The target is lipoprotein NlpC from Gammaproteobacteria.

Target sequence: MNVPLSSSPSFTNVYKEWKGTPYKLGGTTQKGIDCSAFVQVGFADVLNMQLPRTTAEQARKGKWVDIKALKKGDLVFFKTGRRLRHVGIYMGNSEFLHASTSQGVMISNLKNPYWQRTYWQARRITP

Starting nanobody, numbered sequentially along its chain: QVQLVESGGGLVQPGRSLRLSCAASGYSIRLAPLAWYRQAPGKQRELVASITFLNETEYADSVKGRFTISRDNGKNTVYLQMNSLKPEDTAVYYCNVPEENYWGQGTQVTVSS

This is the structural model for those sequences.
């Protein structure tokens, strides 16, 4: 049985399934998930790719991408504290999908002053 | 509806202390990064202090050692303890939830000799 087109793997469908899932440092489930684990879920589900568990390892994968050249599926990274790093999946139109510490899984905008100020780099992961 | 309400500002002499409070409603501050900004007349708004969800704090160089940001999740409130106040600290102080770009209305702090 083929999965209906509306349930086909896509980052939009990952968002619909996980929206509002609370943040939990070290978490990997819909009861609580952290930012890098959520990126792992997205890449496994949509792209059939296995990414490293941690934000630091993910930040070294793939090729560096200029912010002006972002494409849907690129990873966007932020420095949210001295030792805190954050990661999300670029969705196009300045939007990224991530597990926010305060709001859980959501879509945020790179034009928001906080995300602009904390922006670190982007990476494109290819097989 | 999210509201951030600052309080605790006022007129004080140099060297004195004030404690600012920012009560949040409609939004849980528990795992949120939080910040205090200030804006003096004719100047750009500047970051004064921030606190991460793991309680790592950062301060502007001009206030380091004198100001302390903290939170009370039970009261859904963030604080700025301001010690050894100087005339240069005169500004409107704003509470901010950076991830959502929420801002309070501000509270005036005036330090005059």

All structures and binding effects described here are computed, not measured.

Q: Binder P33, in CDR1, only grazes target T101 and Y114. Is P33W predicted to compromise binding?

A: Yes, severely, and the starting design remains the baseline. The variant cannot be placed reliably on the target. Tryptophan may be too large here, or the loop may need proline's rigidity.

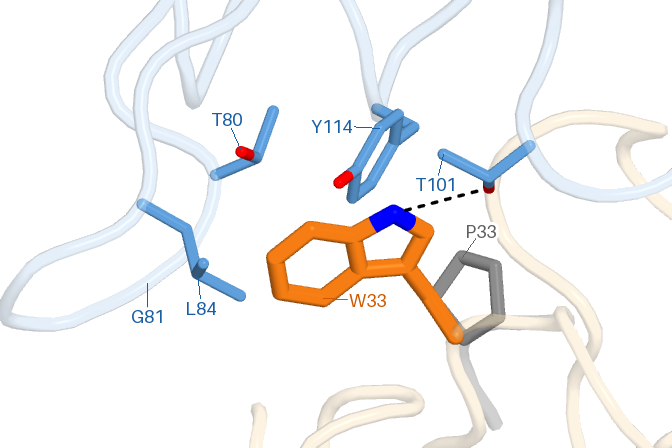
P33W near target T101 and Y114, with the old side chain gray, the new one orange and target residues blue. The close-ups each come from a single predicted structure, whose polar contacts are dashed; the description keeps to bonds found in a majority of the models.

Q: Binder L31, in CDR1, hydrogen-bonds to target T101 through its backbone. If we swap in L31Q, does the modelled binder hold on any differently?

A: Yes, it is predicted to hold on better, and becomes the baseline. Q31 keeps that bond, rests against T101 and adds hydrogen bonds to the backbone of target Y23 and T101. Its amide probably satisfies polar groups that leucine cannot.

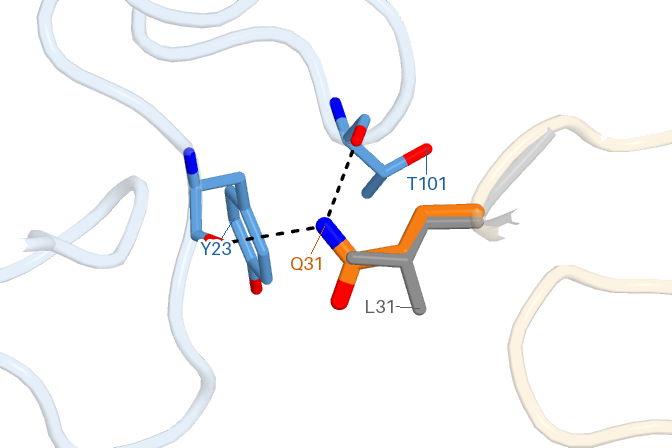
L31Q beside target Y23 and T101.

Q: Binder R30 (CDR1) has no lasting contact, E58 (CDR2) lies against target R82 in a salt bridge, and E100 (CDR3) skims target Q103, M106 and N112. Up, down or flat: predicted binding after R30K, E58D and E100M?

A: Up, and all three mutations join the baseline. K30 still has no regular partner, D58 keeps the salt bridge, and M100 settles against target Q103 and M106, although binder N101 leaves target P113. Methionine's flexible, nonpolar chain is a plausible contributor, but this step does not isolate it.

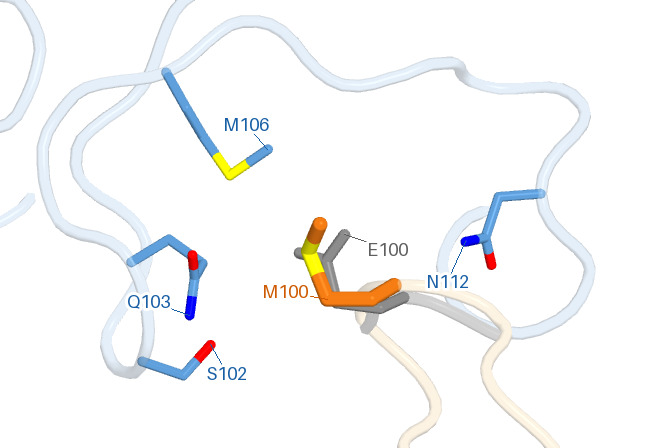
E100M with target Q103, M106 and N112.

Q: In CDR2, binder T52 rests on target L84, and binder L54 on target L25. Any predicted binding penalty from T52S with L54W?

A: Yes, a large one, so the baseline stands. S52 hardly reaches target T80 and L84, W54 lies across L25 and L84, and binder Q31 loses its bond to target Y23. The missing threonine methyl, the bulky indole or both could be responsible.

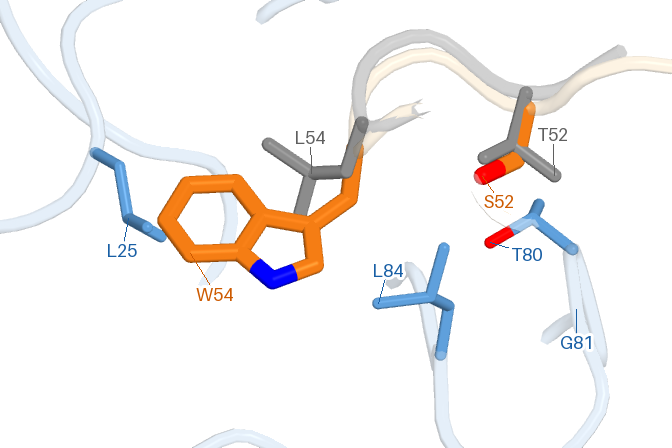
T52S and L54W near target L25, T80 and L84.

Q: Binder D58, in CDR2, forms a salt bridge with target R82. How does D58I compare with the baseline in computed affinity?

A: It falls short and is dropped. I58 makes no lasting contact, and binder Q31 loses its bond to target Y23. The likely cost is removing a negative charge from beside the arginine.

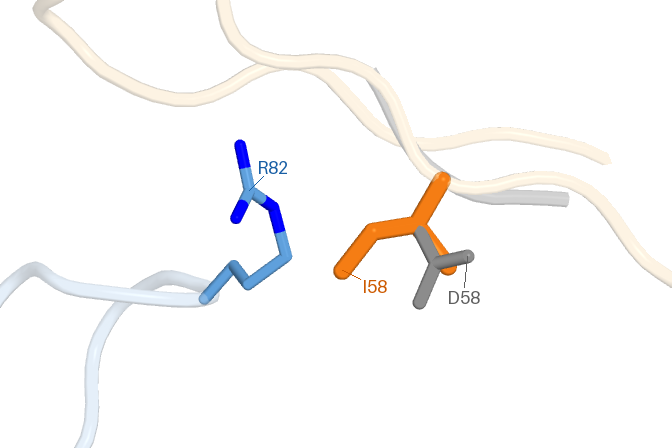
D58I beside target R82.

Q: Binder Y27, in CDR1, hydrogen-bonds to target S102, while binder D58 pairs with target R82. Rate Y27R with D58Y for predicted binding: helps, hurts or neutral?

A: It hurts badly, and neither is kept. R27 lies against target Q103 and hydrogen-bonds to it, but Y58 only brushes R82. Binder E99 gains a bond to target T101, while binder Q31 loses its bond to that residue's backbone. The missing salt bridge probably contributes again.

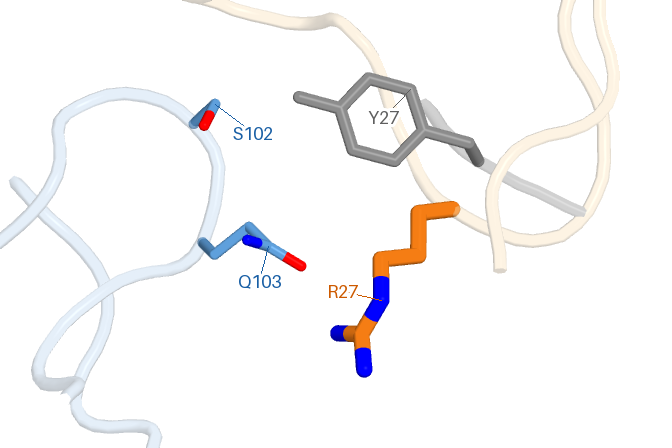
Y27R with target S102 and Q103.

Q: Binder E99, in CDR3, hydrogen-bonds to target S100 and S102, bonds through its backbone to N112, and leans on Y114 and W115. Is E99S expected to compromise binding?

A: Yes, greatly, and the baseline keeps E99. No dependable binding arrangement emerges. Serine is probably too short to reach the target's hydroxyls, and it lacks the carboxylate that accepts their hydrogen bonds so well.

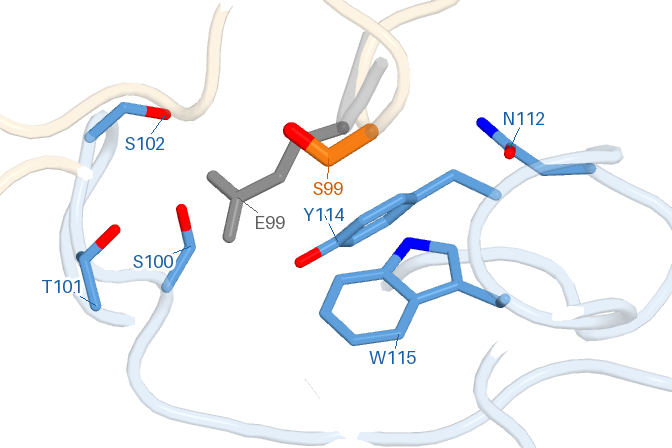
E99S laid onto the baseline's pose, near target S100, S102, Y114 and W115.

Q: Binder Q31 bonds to target Y23 and T101, binder T52 touches target L84, and binder E99 engages target S100 and S102. With Q31Y, T52W and E99N swapped in, does the modelled hold change?

A: Yes, the predicted hold is far weaker, and all three are discarded. The complex is too uncertain for contacts to be read. Losing E99 may be enough, as the previous step suggests, though the new rings could also crowd the interface.

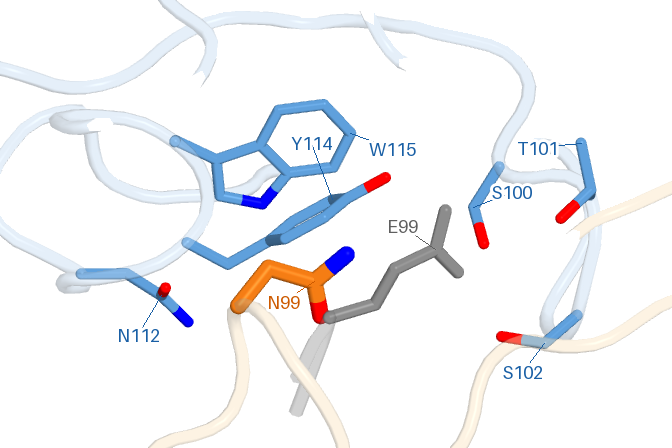
E99N overlaid on the baseline's pose, with target S100, S102 and N112.

Q: Binder Y27 bonds to target S102, and binder F53, in CDR2, nestles against target Y23, L84 and T101. Does predicted binding go up, go down or stay flat after Y27S and F53T?

A: Down, leaving the baseline unchanged. Both smaller residues make only faint contact. Binder A32 now meets target S102 and binder E99 gains bonds to target T101, while binder Q31 loses its bond to the T101 backbone. Threonine probably cannot fill the phenyl ring's space, though S27 may share the blame.

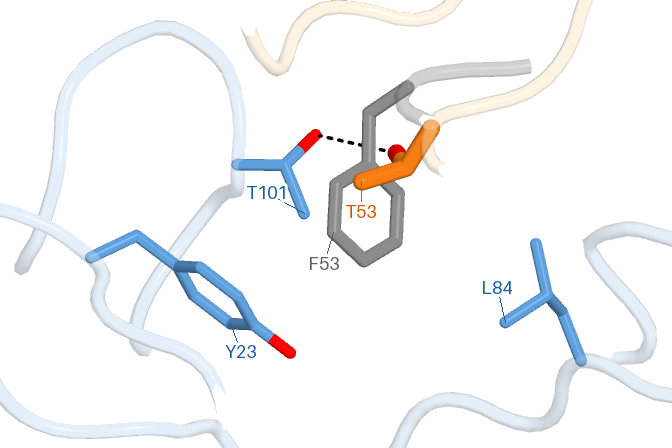
F53T among target Y23, L84 and T101.

Q: Binder L54 touches target L25. Binder P98, in CDR3, sits against target Y114 and bonds through its backbone to N112. Is there a computed binding penalty for L54R with P98A?

A: There is, and neither carries forward. R54 contacts target L25 and L84, while A98 retains Y114 but loses the N112 bond. A charge beside leucines may be unfavorable, and removing proline may loosen CDR3.

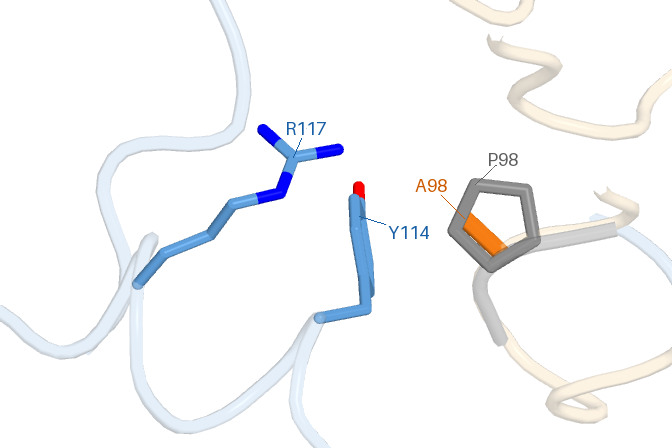
P98A near target Y114 and R117.

Q: Binder Y27 bonds to target S102, and binder E99 to target S100, S102 and N112. Binder E56, in CDR2, lies along target R82, pairing with its charge and bonding to its backbone. How does a variant with Y27S, E56W and E99M compare with the baseline in predicted affinity?

A: It falls far short, and none of the three is retained. The model finds no trustworthy placement on the target. Methionine has roughly glutamate's reach without its carboxylate, so losing the E99 hydrogen bonds is a likely factor, though the other mutations also remove polar groups.

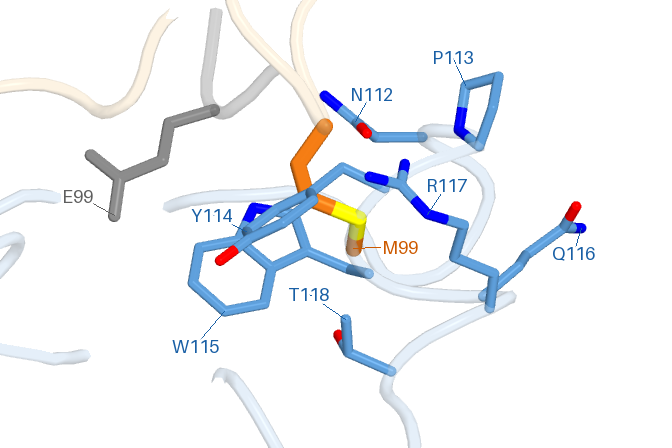
E99M superimposed on the baseline's pose, near target N112, Y114 and W115.

Q: Binder Y27 hydrogen-bonds to target S102, while binder V97, in CDR3, has no consistent contact. For predicted binding, does Y27F with V97L help, hurt or make no difference?

A: It helps, and the pair enters the baseline. F27 only grazes target Q103, and L97 skims S102 and Q103. Binder A32 now rests on target S102 and binder E99 gains a backbone bond to target W115, although binder Q31 loses its bond to the backbone of target T101. The benefit may come indirectly from how the loops settle, and neither mutation can take sole credit.

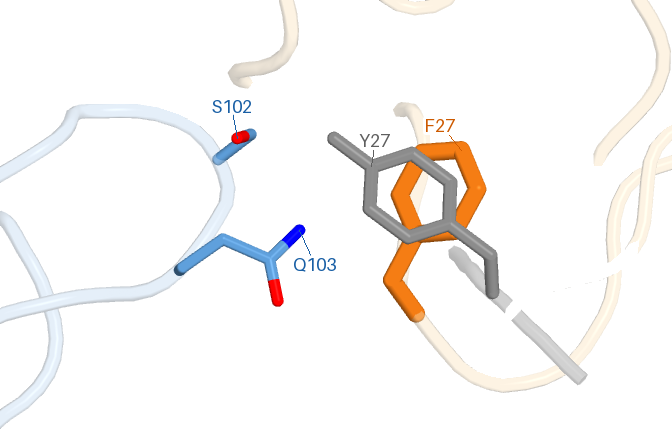
Y27F with target S102 and Q103.

Q: Binder A32, in CDR1, rests on target S102, and binder T52 on target L84. Are A32G and T52I together predicted to compromise binding?

A: Yes, and the baseline stays as it is. G32 scarcely meets target T101 and S102, while I52 keeps the L84 contact. Binder F53 and E56 pick up target L25 and G81 respectively, binder L54 loses a contact with L84, and binder Q31 trades one bond to T101 for another. Glycine may make CDR1 too flexible, or isoleucine may nudge CDR2 out of place.

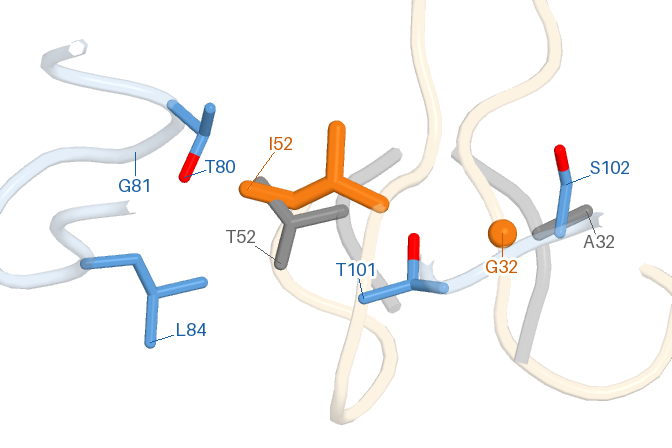
A32G and T52I near target L84, T101 and S102.

Q: Binder P33 lightly touches target T101, S102 and Y114. If we swap in P33R, does the modelled binder grip the target any differently?

A: Yes, its predicted grip is much weaker, so proline stays. R33 lies against target T80 and Y114 and hydrogen-bonds to both, but binder A32 leaves target S102 and binder E99 loses a bond to that residue's backbone. New contacts do not guarantee a better design. As with P33W, a large side chain may crowd this spot, or the loop may depend on proline for its shape.

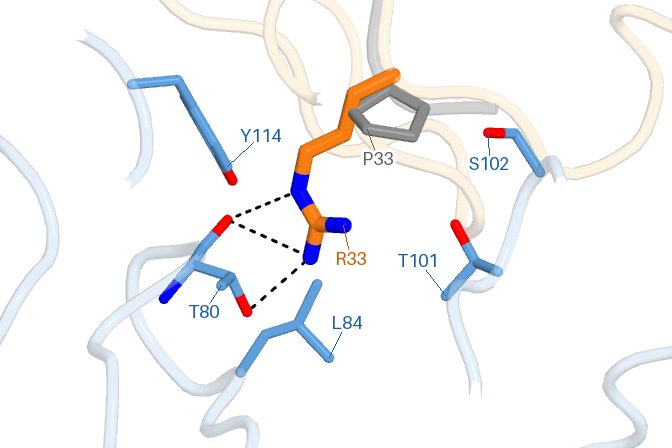
P33R among target T80, S102 and Y114.

Q: Binder F27 brushes target Q103. Binder Q31 bonds to the backbone of target Y23, rests on T101 and bonds to it through its own backbone. Up, down or flat: computed binding after F27Y and Q31K?

A: Sharply down, and both are dropped. Y27 touches and bonds to target S102 and Q103, and K31 keeps both hydrogen bonds but no longer rests on T101. Binder A32 leaves S102, and binder E99 loses its bonds to W115 and the S102 backbone. The restored hydroxyl may undo the loop arrangement gained earlier, or lysine's charge may suit this site poorly.

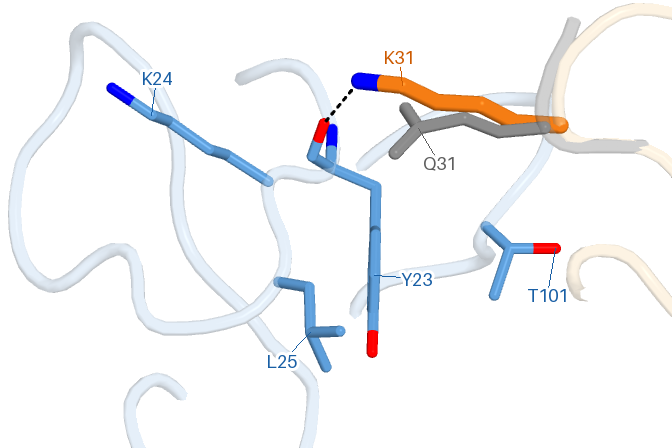
Q31K near target Y23, K24 and T101.

Q: Binder Q31 engages target Y23 and T101, binder A32 sits against target S102, and binder L54 against target L25 and L84. Any predicted binding penalty from Q31R, A32V and L54Y?

A: Yes, a heavy one, and the baseline is unchanged. The variant has no reliable position on the target, so contacts cannot explain the result. All three side chains grow, which makes crowding plausible.

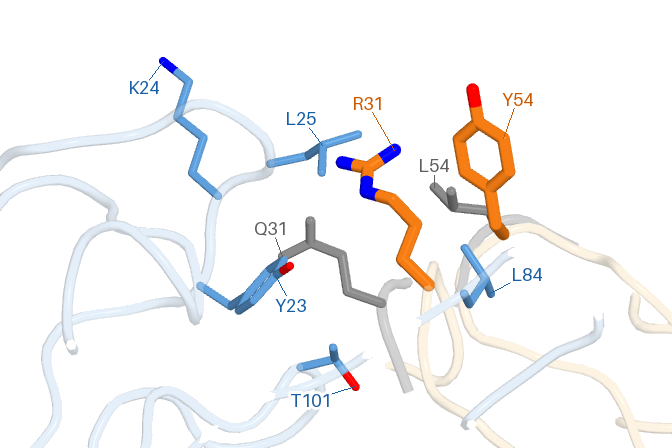
Q31R and L54Y laid onto the baseline's pose, near target Y23, L25, L84 and T101.

The best design carries Y27F, R30K, L31Q, E58D, V97L and E100M. It is predicted to bind far better than the starting nanobody, and its interface is modelled with confidence.

Final sequence: QVQLVESGGGLVQPGRSLRLSCAASGFSIKQAPLAWYRQAPGKQRELVASITFLNETDYADSVKGRFTISRDNGKNTVYLQMNSLKPEDTAVYYCNLPEMNYWGQGTQVTVSS

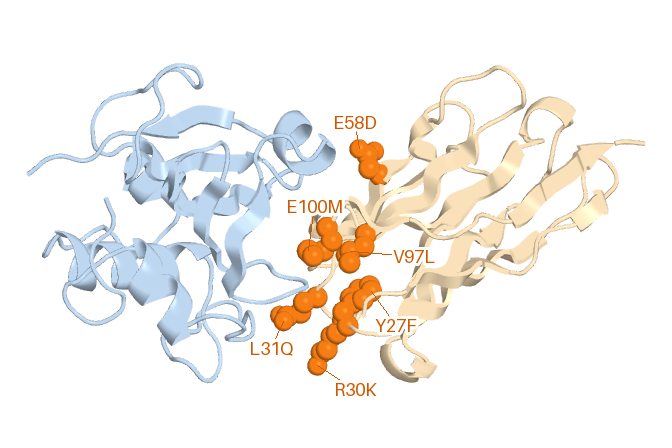
The whole final complex, with the target pale blue, the binder pale orange and the side chains that differ from the start as orange spheres.

Against NlpC, the predictions favor a CDR3 built around glutamate at binder position 99, which bonds to target S100, S102, N112 and W115 and leans on Y114 and W115. Every variant that replaces it loses a reliable binding arrangement. On either side, the favored design has proline at 98 against target Y114 and methionine at 100 against target Q103 and M106.

In CDR1, the predictions favor glutamine at 31, whose neutral amide reaches the backbone of target Y23, along with a small alanine at 32 and proline at 33. Phenylalanine at 27 and leucine at 97 are favored as a pair, despite little direct contact.

In CDR2, they favor threonine at 52, phenylalanine at 53 and leucine at 54 over the largely nonpolar patch of target Y23, L25 and L84, with acidic residues at binder positions 56 and 58 near target R82. The final model holds R82 through hydrogen bonds from binder E56 and T57, however, and no longer shows the earlier salt bridges.

The predictions disfavor replacing E99, putting a large residue at 33 or removing the acid at 58. Variants with bulkier or positively charged residues at 31 and 54, or with a different size at 32, 52 or 53, also fare worse, though those mutations appear only in combinations and their separate effects remain uncertain.